The binder covered a mostly helical surface on a STAS domain-containing protein from Telmatospirillum. Aromatic and aliphatic side chains lay there beside a few polar and charged ones, with loops and the end of the chain at the margins.

Target sequence: MDFEIKDFGGASELWLRGRLTFDANVTFRTIFETLGKKHGQRITADISGLDFIDSAGLGMLLLLKEASGDRLTLRSPRGQVNRLLSACHFHTIVPVTDWGDAAMEAGRDSRMCPAPGL

The binder was a nanobody, which began as: DVQLVESGGGLVQPGGSLRLSCAASGRTLGTDAVGWFRQAPGKAREFVVAILRNGGTVDAVSLEGRFTISRDNAKNTVYLQINSLRPEDTAVYYCASTSRKVTSQYSFMLWLDYWGQGTLVTVSS

Structure prediction before any mutation:
């Protein structure tokens, strides 16, 4: 998993690439510590470069929400990430913009949604 | 200066049971969060089960409740009980811990700074 952080003076843009799973935990610790230094900073996480997310990854996104003082927005989920976030109704917790081609396709069956964190 | 040492691995038959131990030295675990992980040959390391600082436990749903964690603070040791063993449970099993005051499963995995060397479990008929 790779990342880039762009600082806009009181807001941050986080670009994620690859797989957001437990194996990303060390990299994500760096992100969390970097972004968590000030309360309430708005964070936009561009996830267009993520090709996979699991329950650990959902937990990591919730930690970003905390670090942002509840001002996290996710941008451009694609593929499996789009499907998982849609199945979880994750937009009800964290705003999501610029959904992929198949936005909101799994609305009725929340059994596809793993518990965040594990 | 914390050291974790796993033991209790070996060869077992399918359907059997095994208890692994994770003994700590250099620091009293106390209520530190501790987790078990495993890595099968050629596969990524995966989460098995953890006991969190608040005493709550979390297990991987795909393992169907066959894995149980417990703590014995008198021996500074955490155990993994594995029941109904299957060939796909063959792996090196690791324990890991954090000294951070985490009570959330969301943050637990970020702070696993202490790892054991692993113990091999082989399930074969």
């Amino acid at each position: 998993m790779d990342f880039e952080i762009k600082d806009f003076g009181g807001a941050s843009e986080l670009w994620l690439r690859g797989r957001l799973t437990f194996d990303a935990n060390v990299t994500f610790r760096t992100i969390f510590e970097t972004l968590g230094k000030k309360h309430g900073q708005r964070i936009t996480a561009d996830i267009s470069g993520l090709d996979f997310i699991d329950s650990a990854g959902l937990g990591m996104l919730l930690l970003l929400k905390e670090a942002s003082g509840d001002r996290l927005t996710l941008r451009s989920p694609r593929g499996q990430v789009n499907r998982l976030l849609s199945a979880c109704h994750f937009h009800t917790i964290v705003p999501v913009t610029d959904w992929g081609d198949a936005a909101m396709e799994a609305g009725r069956d929340s059994r596809m949604c793993p518990a965040p964190g594990l | 200066d914390v050291q974790l040492v796993e033991s209790g691995g070996g060869l077992v038959q399918p359907g059997g049971s095994l208890r692994l131990s994770c003994a700590a030295s250099g620091r009293t675990l106390g209520t530190d969060a501790v987790g078990w992980f495993r890595q099968a040959p050629g596969k990524a390391r995966e989460f098995v089960v953890a006991i969190l600082r608040n005493g709550g436990t979390v297990d991987a749903v795909s393992l169907e409740g066959r894995f149980t964690i417990s703590r014995d603070n008198a021996k500074n040791t955490v155990y993994l009980q594995i029941n109904s063993l299957r060939p796909e449970d063959t792996a090196v099993y690791y324990c890991a811990s954090t000294s951070r005051k985490v009570t959330s499963q969301y943050s637990f995995m970020l702070w696993l700074d202490y790892w054991g060397q692993g113990t091999l479990v082989t399930v074969s008929s």

Residues were numbered sequentially along each chain, not by an antibody scheme. All structures and effects described here came from computation, and none was measured in an experiment. Each mutant was compared with the parent sequence, meaning the best design up to that point, and every edit fell in the binder's CDR3 loop.

The first edit was Q105→D. The starting nanobody had no reliable pose, so Q105 had no assignable partner. The predicted effect was neutral. With aspartate the placement remained uncertain, and the parent sequence was kept.

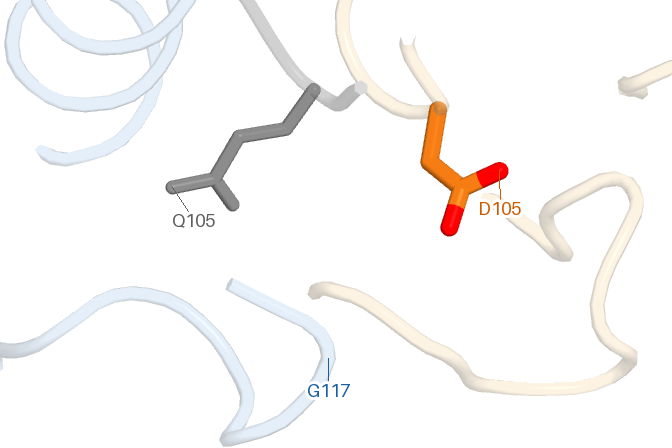
Q105→D near target G117, with the old binder laid onto the new pose, the old side chain in gray, the new one in orange and target residues in blue. These views use one predicted model apiece and draw its polar contacts as dashes; the text follows the consensus of the predictions, so the two can differ.

W111→Y exchanged one aromatic residue for another, again with no known contacts to start from. The modelled interface improved greatly, and the mutant became the parent sequence. A defined pose appeared, with Y111 lying against target R29 and E33 and hydrogen bonding to E33. Tyrosine probably suited this spot because its ring could rest on the long charged side chains while its hydroxyl reached the carboxylate.

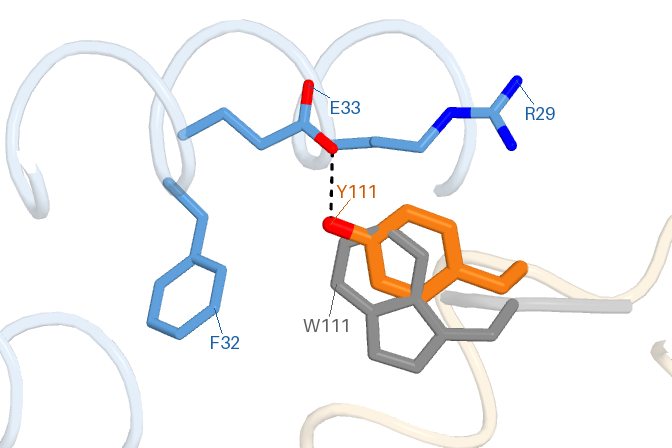
W111→Y with target R29, F32 and E33.

L110→I altered a leucine that sat against target N25, F28, R29, F32 and L63. This mutant was a better predicted binder and was carried forward. Isoleucine touched the same residues and added a backbone hydrogen bond to R29. Branching nearer the main chain may have fitted this largely hydrophobic site more closely.

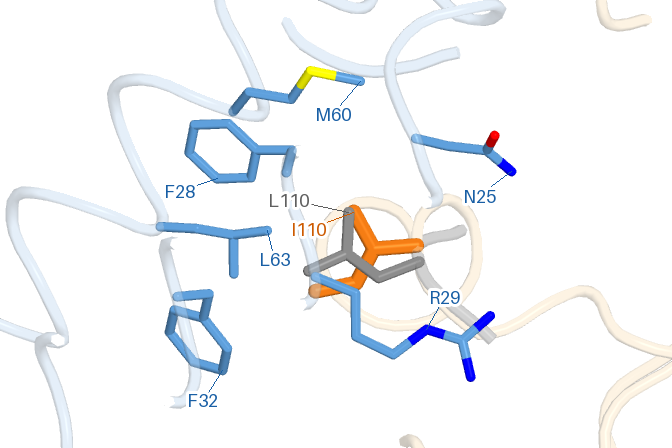
L110→I with target N25, F28, R29, F32, M60 and L63.

D113→Q removed an aspartate that formed a salt bridge with target R29. The edit was predicted to stabilize the complex and was retained. Q113 had no lasting partner, but contacts shifted elsewhere. Binder R45 gained target F22, while binder F47 and Y106 left target L118 and G117, respectively. Binder R100 also moved away from the like charge of R29, so the gain may have come from resettling and reduced repulsion.

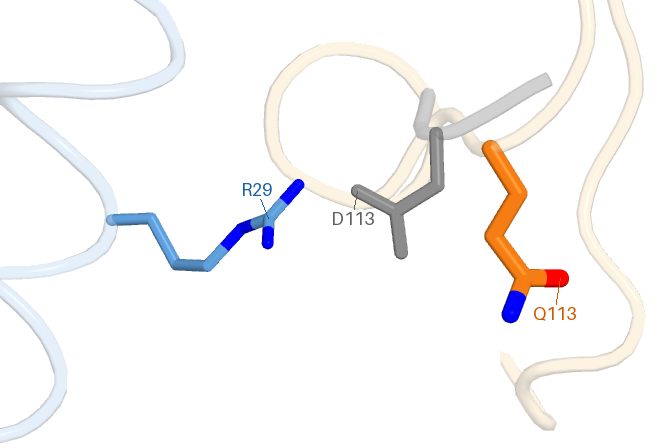
D113→Q with target R29.

Y106→R replaced a ring resting on target G59, L62 and L63. The modelled interface deteriorated sharply, and tyrosine stayed. The mutant could no longer be placed reliably, perhaps because a flexible, positively charged chain was a poor cover for this nonpolar patch.

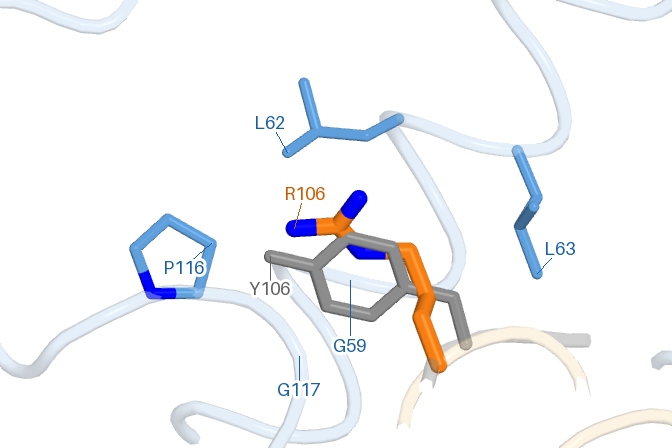
Y106→R with target G59, L62, L63, P116 and G117.

R100→E reversed the charge of a residue that now formed a salt bridge with target E33. Predicted binding was essentially unchanged, and the parent sequence stood. E100 made no persistent contact with the target. The bridge apparently contributed little, as is common for ion pairs exposed to water.

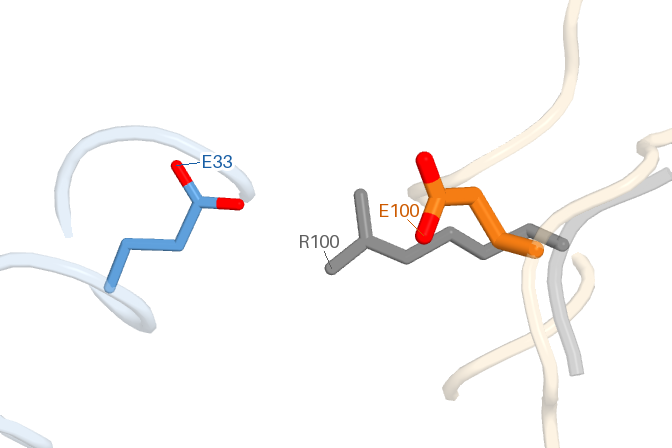
R100→E with target E33.

I110→L restored the original residue where isoleucine touched target N25, R29, F32 and L63 and made a backbone hydrogen bond to R29. The predicted effect was negative, so isoleucine remained. Leucine kept the hydrogen bond but traded packing on R29 for F28, and the bridge from binder R100 to E33 disappeared. Side-chain shape thus seemed a likelier basis for isoleucine's advantage than the hydrogen bond alone.

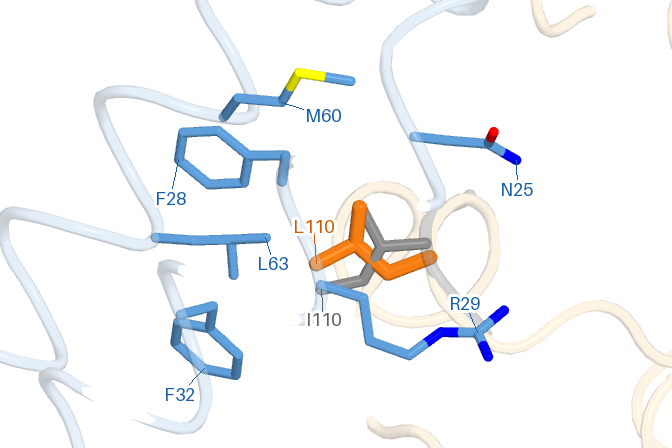
I110→L with target N25, F28, R29, F32, M60 and L63.

Y111→S shortened a residue that lay against target R29, F32 and E33 and hydrogen bonded to E33. The result was a much poorer predicted binder and was discarded. No dependable pose remained. Serine still offered a hydroxyl, but presumably could neither reach as far nor replace the ring's surface.

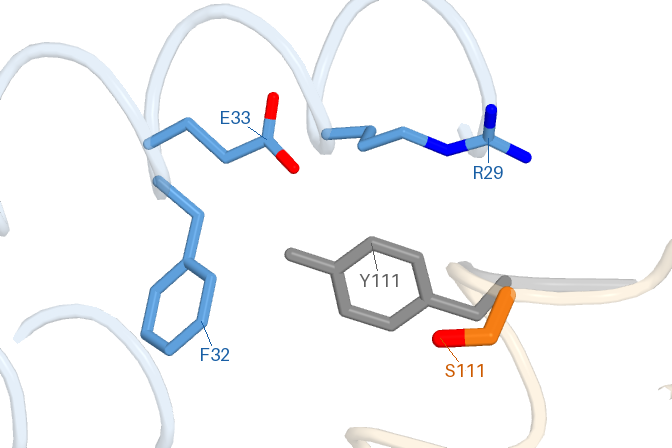
Y111→S, laid onto the earlier design's pose, with target R29, F32 and E33.

Y106→L put an aliphatic side chain in place of the ring on target G59, L62 and L63. It was predicted to destabilize the complex strongly and was dropped. Leucine reached the same residues, although binder I110 lost target N25. Hydrophobicity alone appeared insufficient, possibly because a flat ring fitted better over the space that glycine leaves on a helix.

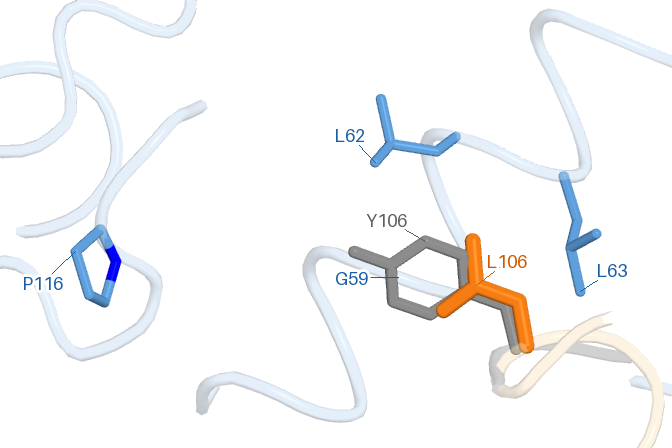
Y106→L with target G59, L62, L63 and P116.

Y106→M offered the same patch, G59, L62 and L63, a longer and more pliable nonpolar chain. The modelled interface deteriorated markedly, leaving the parent sequence in place. Methionine missed L62, and binder I110 lost its packing on target N25 and R29. This suggested that the tyrosine also helped hold the rest of the loop in position.

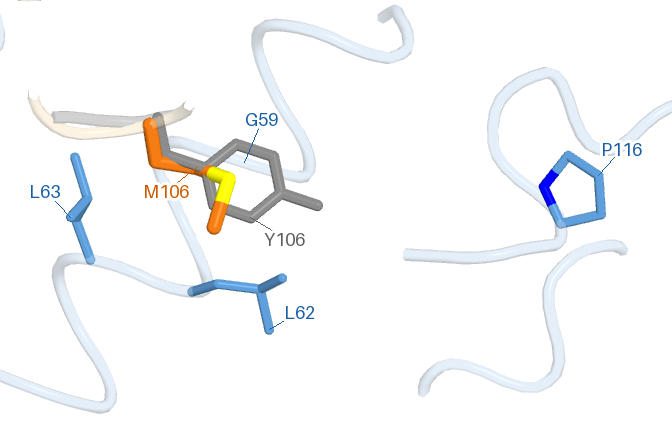
Y106→M with target G59, L62, L63 and P116.

Q105→L changed a glutamine that had no regular contact with the target. The predicted effect was strongly negative, and glutamine was kept. Leucine only grazed target P116, while binder Y106 gained a hydrogen bond to the P116 backbone and binder I110 reached target M60. These added contacts did not explain the loss.

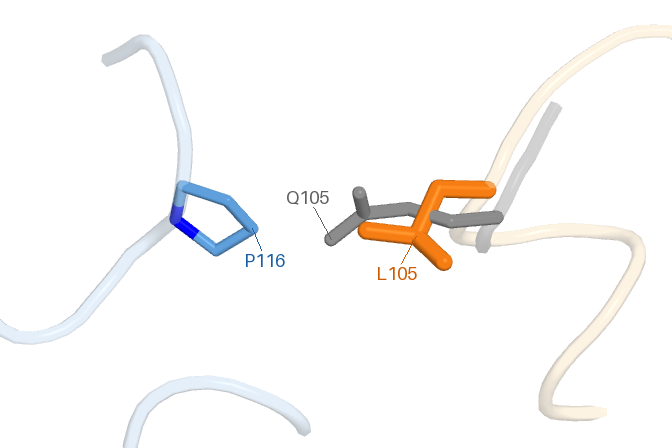
Q105→L with target P116.

Y111→G removed the side chain that met target R29, F32 and E33. This mutant, a far poorer predicted binder, was set aside. As with serine, the pose became uncertain. The likely cause was loss of the ring and its hydrogen bond, perhaps compounded by a more flexible backbone.

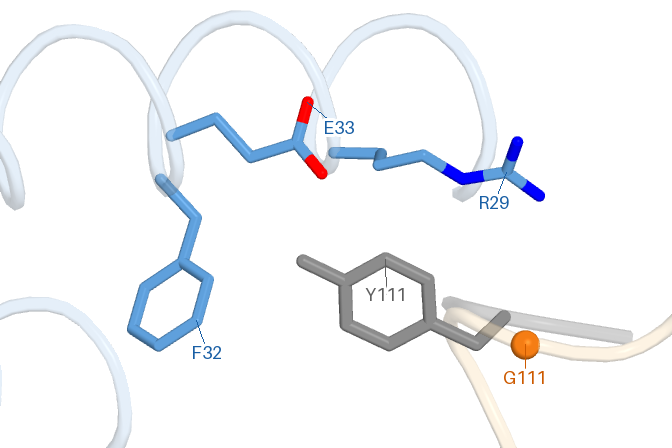
Y111→G, laid onto the earlier design's pose, with target R29, F32 and E33.

Y106→D placed a short acidic residue where tyrosine covered target G59, L62 and L63. The modelled interface deteriorated, and the edit was not kept. Aspartate touched G59 and L63 but missed L62. Losing the ring plausibly hurt again, although the contacts left unclear why aspartate cost less than leucine or methionine.

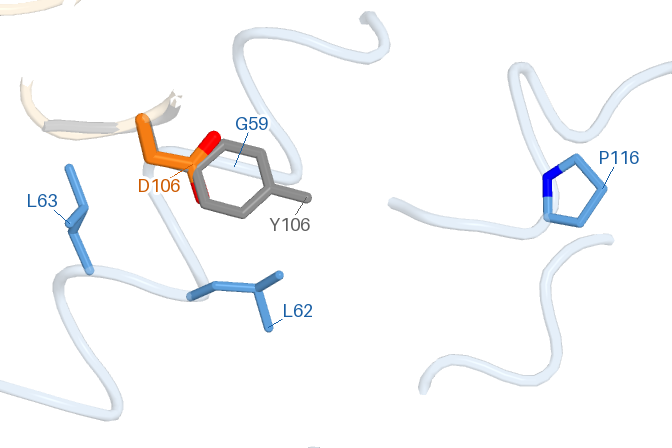
Y106→D with target G59, L62, L63 and P116.

L112→V trimmed a leucine that leaned on target F22. The predicted effect was positive, and this mutant became the parent sequence. Valine gave up F22, and its backbone hydrogen bonded to target R29. A smaller, β-branched residue may have let the main chain settle nearer the arginine.

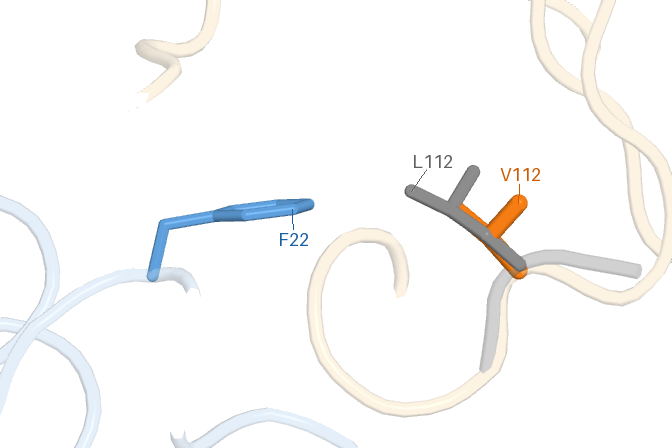
L112→V with target F22.

I110→V took a carbon from the side chain contacting target N25, F28, R29, F32 and L63. The edit was predicted to destabilize the complex and was not adopted. Valine preserved the backbone hydrogen bond to R29 but packed only against R29 and L63. It shared isoleucine's branching and was probably too short to fill the site.

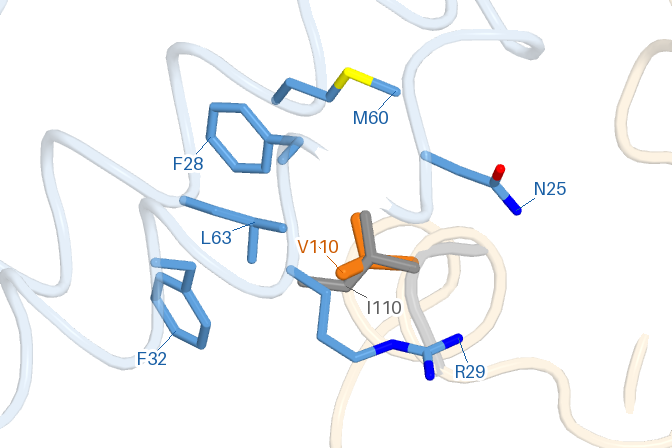
I110→V with target N25, F28, R29, F32, M60 and L63.

I110→E introduced a charge where isoleucine nestled among target N25, F28, R29, F32 and L63. The mutant was a much poorer predicted binder and was rejected. It had no trustworthy pose. Burying a carboxylate among phenylalanines and leucine probably cost more than nearby R29 could repay.

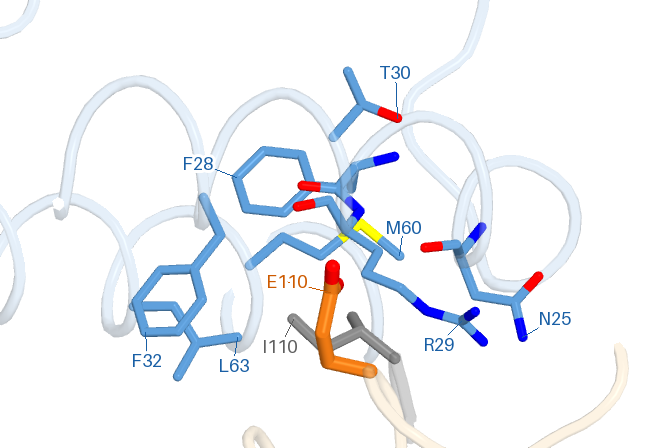
I110→E, laid onto the earlier design's pose, with target N25, F28, R29, T30, F32, M60 and L63.

The best design overall carried L110→I, W111→Y, L112→V and D113→Q. It had a confidently modelled interface and was a far better predicted binder than the starting nanobody.

Its sequence was: DVQLVESGGGLVQPGGSLRLSCAASGRTLGTDAVGWFRQAPGKAREFVVAILRNGGTVDAVSLEGRFTISRDNAKNTVYLQINSLRPEDTAVYYCASTSRKVTSQYSFMIYVQYWGQGTLVTVSS

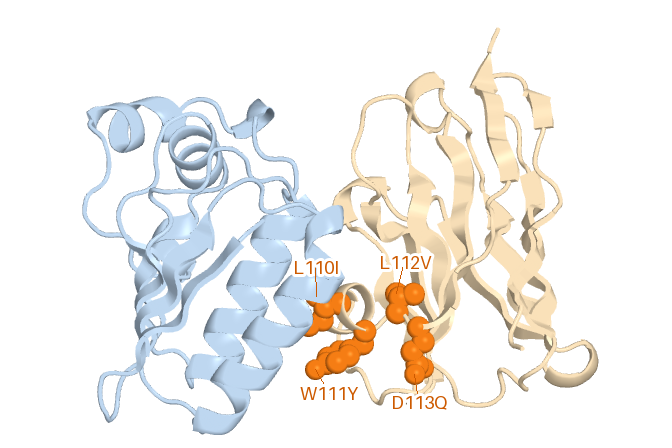
The whole final complex, with the target in pale blue, the binder in pale orange and the side chains that differ from the start as orange spheres.

For this target, the predictions favored a CDR3 with closely fitted side chains: tyrosine at 106 over target G59, L62 and L63, isoleucine at 110 among N25, F28, R29, F32 and L63, and tyrosine at 111 against R29, F32 and E33. Valine at 112 and glutamine at 113 were preferred to the starting residues, with the backbone at 110 and 112 hydrogen bonding to R29.

Other contacts appeared in the model but were never tested by an edit. Binder M109 packed against target F22, A56 and M60 and made a backbone hydrogen bond to N25. Framework residues F37, R45 and W115 gathered around target F22, while framework V61 and S62 met target G117 and P116.

The predictions argued against charge at 106 or 110, aliphatic substitutes for Y106, leucine or valine at 110, tryptophan or very small residues at 111, and leucine at 105. The salt bridges from binder positions 100 and 113 appeared dispensable, and the computed interface depended more on side-chain shape and well-placed hydrogen bonds.